Mutating a minibinder against bacterial dephospho-CoA kinase

The target was bacterial dephospho-CoA kinase: MVIFVAGLVGVGKSAIARFLADKLSFPYYAIDDVKKVIYPQDPDFEKNIRNGIPFKEETRLKVYQKVAADFFHLAERHKHLVADESLHLRRPRQVLFDAAKACFGGYVIIWVKADEAIIEQRLRSKARKDHILTDPLKMYRSFAKEFESFDESHIVCENNGSVEEATESLLSLIRNLASLRL

Starting binder: QSEEEVQDELVAAIFKLMKKKLSSPKFKAWLKKYEEFPGLRSPSDDDDDDPADISDDFWEFFFFILDHPGALTKEEMEAYKAEFEEFLKEL

Backbone model:
């Protein structure tokens, strides 16, 4: 099965995903790293960015096709996978869910959330590299309004403290679900 | 200043930054190393290993804007533009 670890920026999604993958001894897959390969290789990349044109659906589909191809090959060697992705849009995430069903026999959604005060603190602490935001909660809320809620069954992970505290019940639950699916 | 003009300026600032980062020798070496399975990573990796020396949060901004450039209000676009222009001065 694929364990999708989903959530918005500032919730600590990647830290949760890496911890789960390490403790479960499952491979870790970062879908944003696929975008880093596919988007810059598109012949219209510079043109689209320079002219304020969003990528065509065909170009975005190449990312999901590459993920599905990787899932197919990884499933030959691994029974389970932890996939790190925001999953904020229903149409693109359905492609990933279909690939997980086809290649790994199914999936589980872990929706990572955190209190806005914690998100603000985390976003301000990361200002070192790229983000000196005057109002990081405003940024978070802009992304949150575009997040399409899950209609599918999911597990909420409240990440307001340590990764260990947030994942205390998740490891045993995932191990039980994985043993039922072998 | 029109909403279209603010959006065009934001996209131009993002493009300038991304062109510099994605042309770096570090990014090109990473691309060659991981082109077969670019998503498969070690769980122990962190932001310091990013191939373009860009945070995960900035990558999420970049991909969000590329997928939804009309989703931002004029105020939000101005805030992001100011952030990127300040960051670009440090490069």
């Amino acid at each position: 099965m694929v364990i999708f670890v989903a959530g918005l920026v500032g919730v600590g999604k990647s830290a949760i995903a890496r911890f789960l993958a390490d403790k479960l001894s499952f491979p870790y897959y970062a879908i944003d790293d696929v975008k880093k390969v596919i988007y810059p290789q598109d012949p219209d990349f510079e043109k689209n960015i320079r002219n304020g044109i969003p990528f065509k659906e065909e170009t975005r589909l190449k990312v999901y096709q590459k993920v599905a191809a990787d899932f197919f090959h990884l499933a030959e060697r691994h029974k389970h996978l932890v996939a790190d992705e925001s999953l904020h849009l229903r149409r693109p995430r359905q492609v990933l869910f279909d690939a997980a069903k086809a290649c790994f026999g199914g999936y589980v959604i872990i929706w990572v959330k955190a209190d806005e005060a914690i998100i603000e603190q985390r976003l301000r602490s990361k200002a070192r590299k790229d983000h000196i935001l005057t109002d990081p909660l405003k940024m978070y809320r802009s992304f949150a309004k575009e997040f399409e809620s899950f209609d599918e069954s999911h597990i909420v992970c409240e990440n307001n403290g340590s990764v260990e505290e947030a994942t205390e019940s998740l490891l045993s639950l995932i191990r039980n679900l994985a043993s039922l699916r072998l | 200043q029109s909403e279209e003009e603010v959006q065009d300026e934001l996209v131009a600032a993002i493009f300038k930054l991304m062109k510099k980062k994605l042309s770096s020798p570090k990014f090109k070496a990473w691309l060659k190393k991981y082109e077969e399975f670019p998503g498969l990573r070690s769980p122990s990796d962190d932001d310091d290993d990013d191939p373009a020396d860009i945070s995960d949060d900035f990558w999420e901004f970049f991909f969000f804007i590329l997928d939804h450039p009309g989703a931002l209000t004029k105020e939000e676009m101005e805030a992001y533009k100011a952030e990127f222009e300040e960051f670009l001065k440090e490069l």

All structures and outcomes here were computed, and none was checked by experiment.

1. The first mutant was W59L+L66V+H68E. In the starting binder, Trp59 lay against the target's Lys36, Leu66 against its Phe55 and His68 against its Leu89. The combination was predicted to be harmful, and the starting design remained the current lead. The mutant could not be placed on the target with confidence, so its contacts are unknown. Shrinking two hydrophobic side chains and putting a charge near a leucine may have weakened the fit, but no single mutation can be blamed.

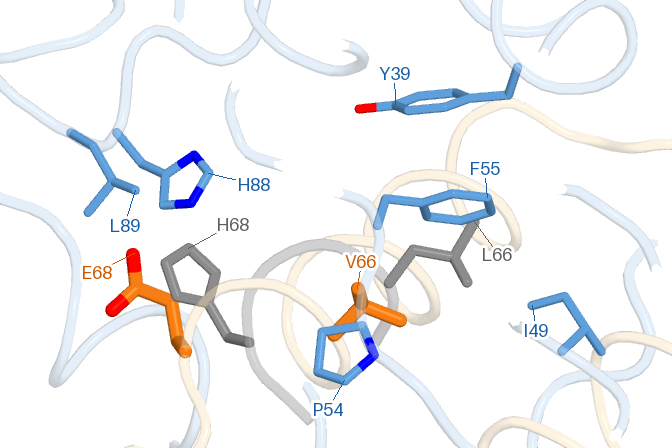
The L66V and H68E sites with target Tyr39, Ile49, Pro54, Phe55, His88 and Leu89, showing old side chains in gray, new ones in orange and target residues in blue. The close-ups each come from a single predicted structure, whose polar contacts are dashed; a bond that most other predictions lack is treated as absent in the text.

2. F63H changed a ring in the binder's third helix that rested on target Asp32, Lys35, Lys36 and Tyr39. It was predicted to be harmless, though no improvement, and was not kept. Histidine still touched Lys35 and Tyr39, and took over the hydrogen bond to Tyr39 from binder Asp67. This polar patch seemed to accept either ring.

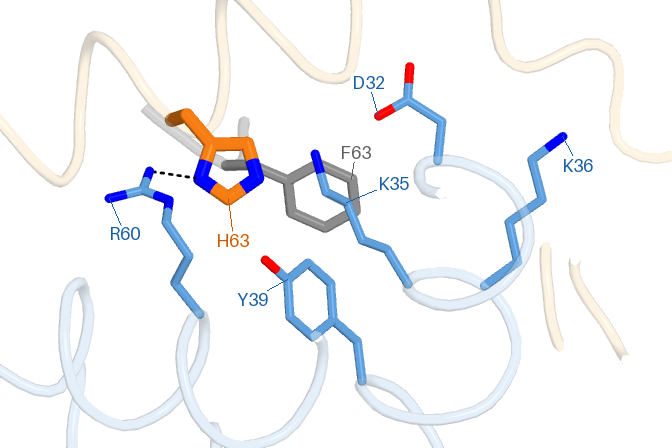
F63H with target Asp32, Lys35, Lys36, Tyr39 and Arg60.

3. F15Y added a hydroxyl to a first-helix residue that touched target Glu46 and Ile49. The prediction was that this would be helpful, and the mutant became the current lead. Tyrosine sat among target Phe45, Asn48, Ile49, Ile53, Pro54 and Phe55, and hydrogen-bonded to the backbone of Phe55. The hydroxyl probably anchored the ring where it could cover more nonpolar surface.

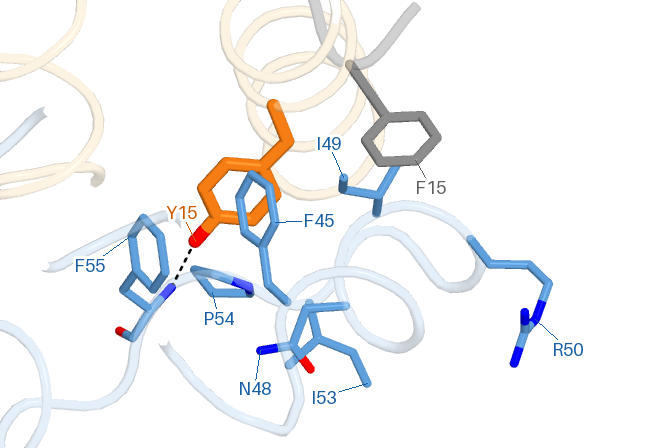
F15Y with target Phe45, Asn48, Ile49, Arg50, Ile53, Pro54 and Phe55.

4. A79E put an acid in the fourth helix, where alanine only grazed target Lys138. The mutation came out as harmless in the prediction and was not adopted. Glutamate formed a salt bridge with Lys138, but such pairs often add little at an interface's edge, where water competes for both charges.

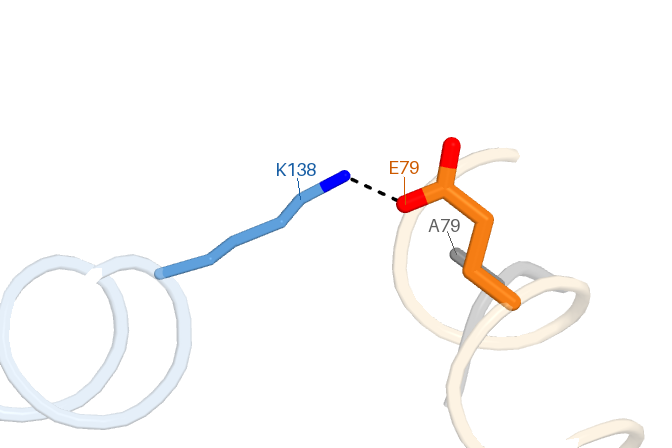
A79E with target Lys138.

5. F37Y altered a binder loop residue lying on target Asp70 and His73. It was predicted to make no real difference, and the current lead stood. Tyrosine also reached target Leu74, while binder Leu40 lost its contact there. Unlike at position 15, the hydroxyl found no hydrogen bond on the target, which may explain why it earned nothing.

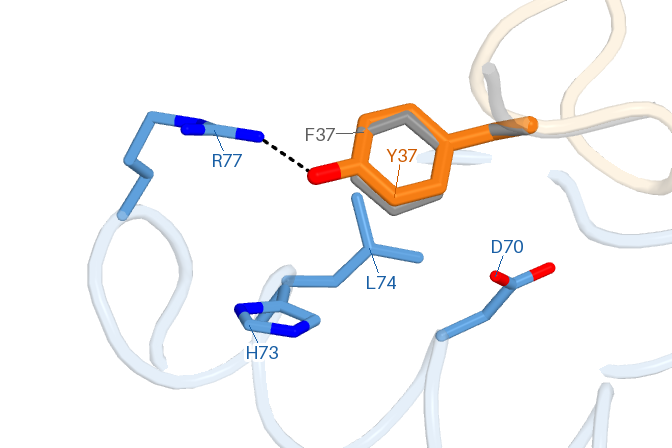
F37Y with target Asp70, His73, Leu74 and Arg77.

6. I54V shortened a loop side chain that leaned on target Ile132. The trim was predicted to be harmless but was not carried forward. Valine left Ile132 and only brushed target Asp130, while binder Phe61 picked up target Leu133. The original contact was apparently dispensable.

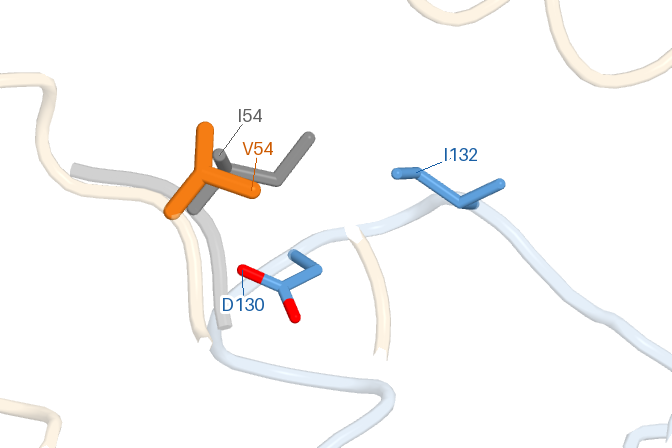
I54V with target Asp130 and Ile132.

7. V11F enlarged a first-helix residue that, in the current lead, touched target Pro54. This mutation was predicted to be helpful and joined F15Y in the lead. Phenylalanine covered both Pro54 and Gly52 of the target, and binder Tyr15 also reached Gly52. Glycine leaves its backbone exposed and proline stacks well with aromatic rings, so this loop likely suited a broad, flat side chain.

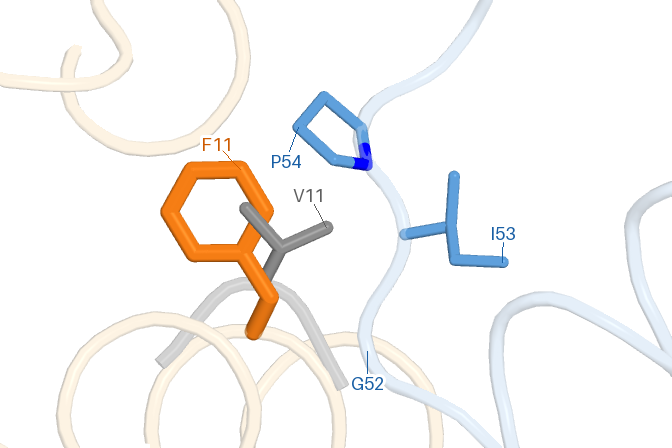
V11F with target Gly52, Ile53 and Pro54.

8. D46M+D47F+H68N changed three binder loop residues. Asp46 had no consistent partner, Asp47 formed a salt bridge with target Lys126, and His68 touched target His88 and Leu89, hydrogen-bonding to the former. Together the mutations were predicted to be very helpful, and all three entered the current lead. Met46 settled on target Ala21, Asp22 and Tyr28, with a backbone hydrogen bond to Arg18, while Phe47 lay on Arg18 and Asp22. Asn68 kept the bond to His88, and binder Asp56 gained one to target Ser14. Giving a very acidic loop nonpolar side chains plausibly let it dock on this part of the target, although no mutation was tested separately.

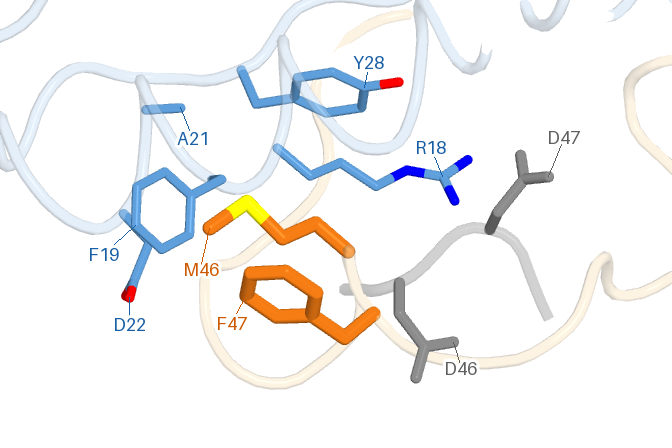
D46M and D47F with target Arg18, Phe19, Ala21, Asp22 and Tyr28, with the old binder superimposed on the new pose.

9. F64T replaced a third-helix ring that contacted target His88, Phe143 and Glu146. The predicted effect was harmful, so Phe64 stayed. Threonine still touched His88 and Phe143 but not Glu146, and the bond from binder Asp56 to target Ser14 disappeared. A small polar residue probably filled this aromatic site poorly.

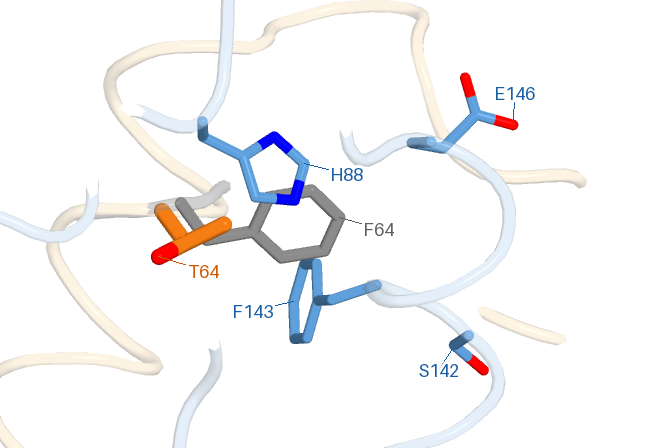
F64T with target His88, Ser142, Phe143 and Glu146.

10. A71Q lengthened a loop residue that touched target Glu146 and hydrogen-bonded through its backbone to target Lys145. It was predicted to be harmful and was dropped. Glutamine kept the Glu146 contact but lost the backbone bond, and binder Tyr15 slipped from target Phe45, Asn48 and the Ile53 backbone. The extra bulk may have nudged the binder out of position.

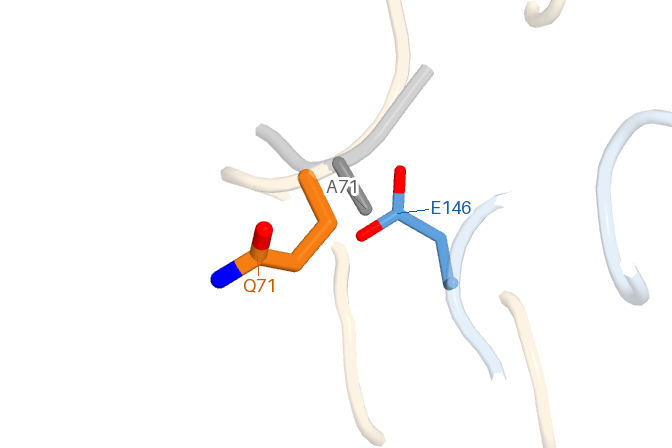
A71Q with target Glu146.

11. D8K reversed a charge in the first helix, where aspartate made only glancing contact with target Asn51 and Gly52. In the prediction the swap was harmful, leaving the current lead unchanged. Lysine lay more fully on both residues, but binder Tyr15 lost target Asn48 and Ile53, including the hydrogen bond to the latter's backbone. The added contact seems to have come at the expense of a more useful one.

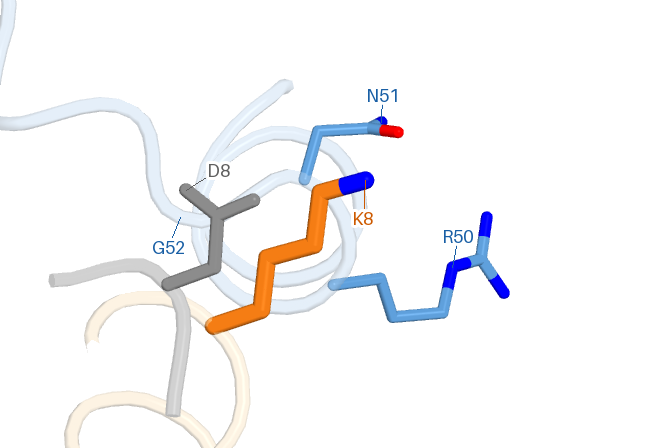
D8K with target Arg50, Asn51 and Gly52.

12. The mutant F61L+F64T+E76Q involved the third and fourth helices. Phe61 touched target Val9, Leu123, Met139 and Phe143; Phe64 touched target His88, Phe143 and Glu146; and Glu76 lay on target Ser142 and paired with Lys145. The set was predicted to be harmful and was discarded. Leu61 reached only Leu133 and Met139, Thr64 only Phe143, and Gln76 gave up the salt bridge while touching Lys138 and hydrogen-bonding to Ser142. Lost aromatic packing is a likely cause, but F64T was already unfavorable alone, so the roles of the other two remain unclear.

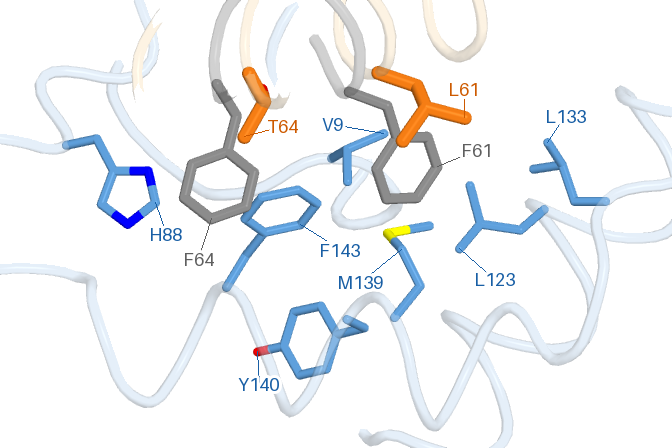
F61L and F64T with target Val9, His88, Leu123, Leu133, Met139, Tyr140 and Phe143.

13. A79E was tried again on the current lead, where alanine still just skimmed target Lys138. This time it was predicted to be harmful, and alanine was retained. The salt bridge formed as before, but binder Phe61 lost target Val9 and Leu123, and binder Asp56 lost target Ser14. The bridge brought no net gain in either background, and here the losses elsewhere may have tipped the balance.

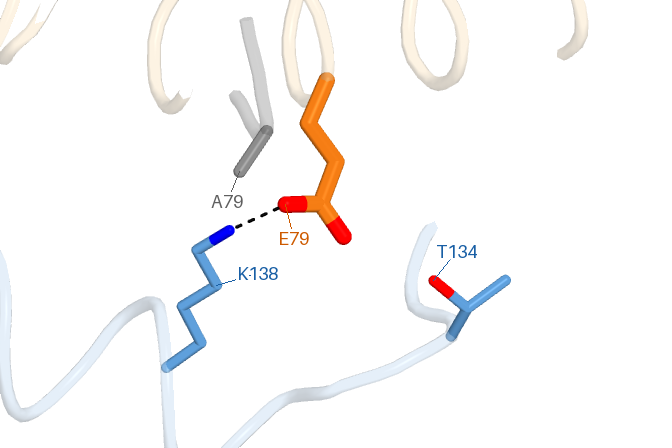
A79E with target Thr134 and Lys138.

14. D49N removed a charge from a binder loop residue that had no lasting contact with the target. The mutation was predicted to be harmful and was set aside. Asparagine scarcely reached target Lys129, and the bond between binder Asp56 and target Ser14 was again missing. The local contacts do not explain this result.

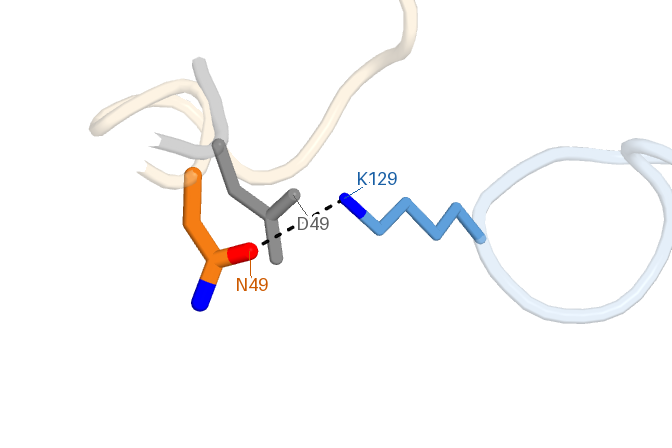
D49N with target Lys129.

15. D8K+E83L+F87I combined the earlier charge reversal, beside target Asn51 and Gly52, with two fourth-helix mutations. Glu83 hydrogen-bonded to target His131 and Thr134 and touched Leu133 and Met139, while Phe87 rested on target Asp130 and His131. This mutant was predicted to be severely harmful, and the current lead held. Lys8 touched Asn51, Leu83 touched only target Ile132, and Ile87 hardly met target Arg128; binder Tyr15 again lost target Asn48 and Ile53. Leucine cannot make glutamate's hydrogen bonds, so the fourth helix probably lost its hold on this loop, on top of the cost of D8K.

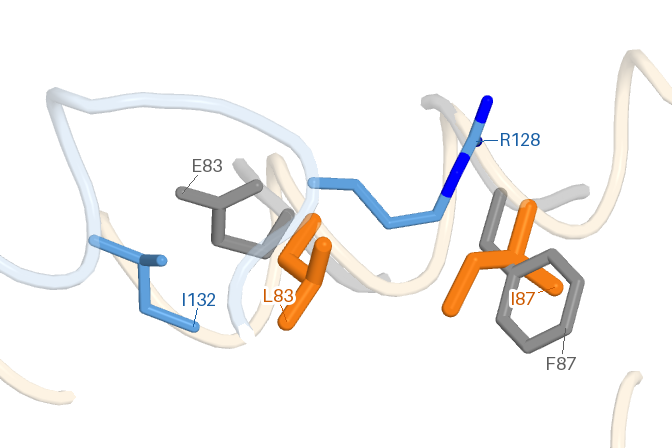
E83L and F87I with target Arg128 and Ile132, with the old binder superimposed on the new pose.

16. F87I was then made alone, replacing the ring on target Asp130 and His131. The prediction marked it as harmful, and it was not kept. Isoleucine held only His131, and binder Phe58, Glu76 and Asp56 lost their links to target Leu133, Lys145 and Ser14, respectively. A flat ring probably covers this loop better. The drop was smaller than in the triple mutant, suggesting that F87I caused only part of that loss.

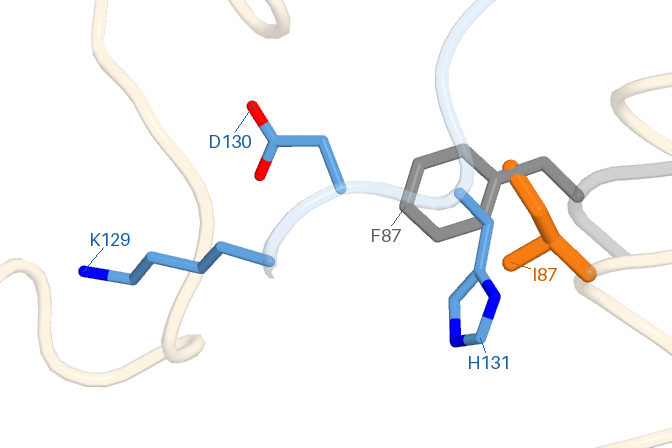
F87I with target Lys129, Asp130 and His131.

The best design was mutant 8, carrying V11F+F15Y+D46M+D47F+H68N. Its modelled interface was confident and was predicted to be far better than that of the starting binder.

Final binder: QSEEEVQDELFAAIYKLMKKKLSSPKFKAWLKKYEEFPGLRSPSDMFDDDPADISDDFWEFFFFILDNPGALTKEEMEAYKAEFEEFLKEL

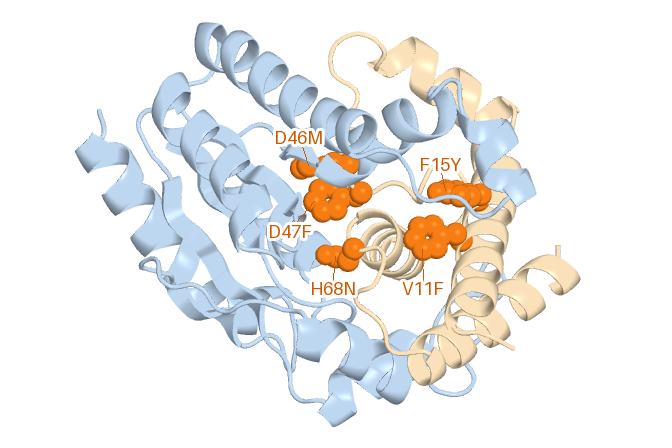
The final complex, with the target in pale blue, the binder in pale orange and the side chains that differ from the start as orange spheres.

For this target, the predictions favored aromatic side chains on the stretch from its Phe45 to Phe55: phenylalanine at binder position 11 over the glycine and proline, and tyrosine at 15, bonded to the target backbone. They also favored nonpolar residues at 46 and 47 against the target's Arg18, Ala21, Asp22 and Tyr28, with asparagine at 68 beside its His88, though only as a set.

The predictions supported keeping binder Phe64 against target Phe143, Phe87 on the target's Asp130 and His131, and a small residue at 71. Binder Phe61 in its hydrophobic site and the hydrogen-bonding Glu83 also looked important, but were changed only in combinations. Positions 37, 54 and 63 tolerated the similar residues tried. The changes to avoid were shrinking the rings at 64 and 87, lysine at 8, asparagine at 49, glutamate at 79, and new peripheral contacts that came with the loss of Tyr15's packing or of the bond from binder Asp56 to target Ser14.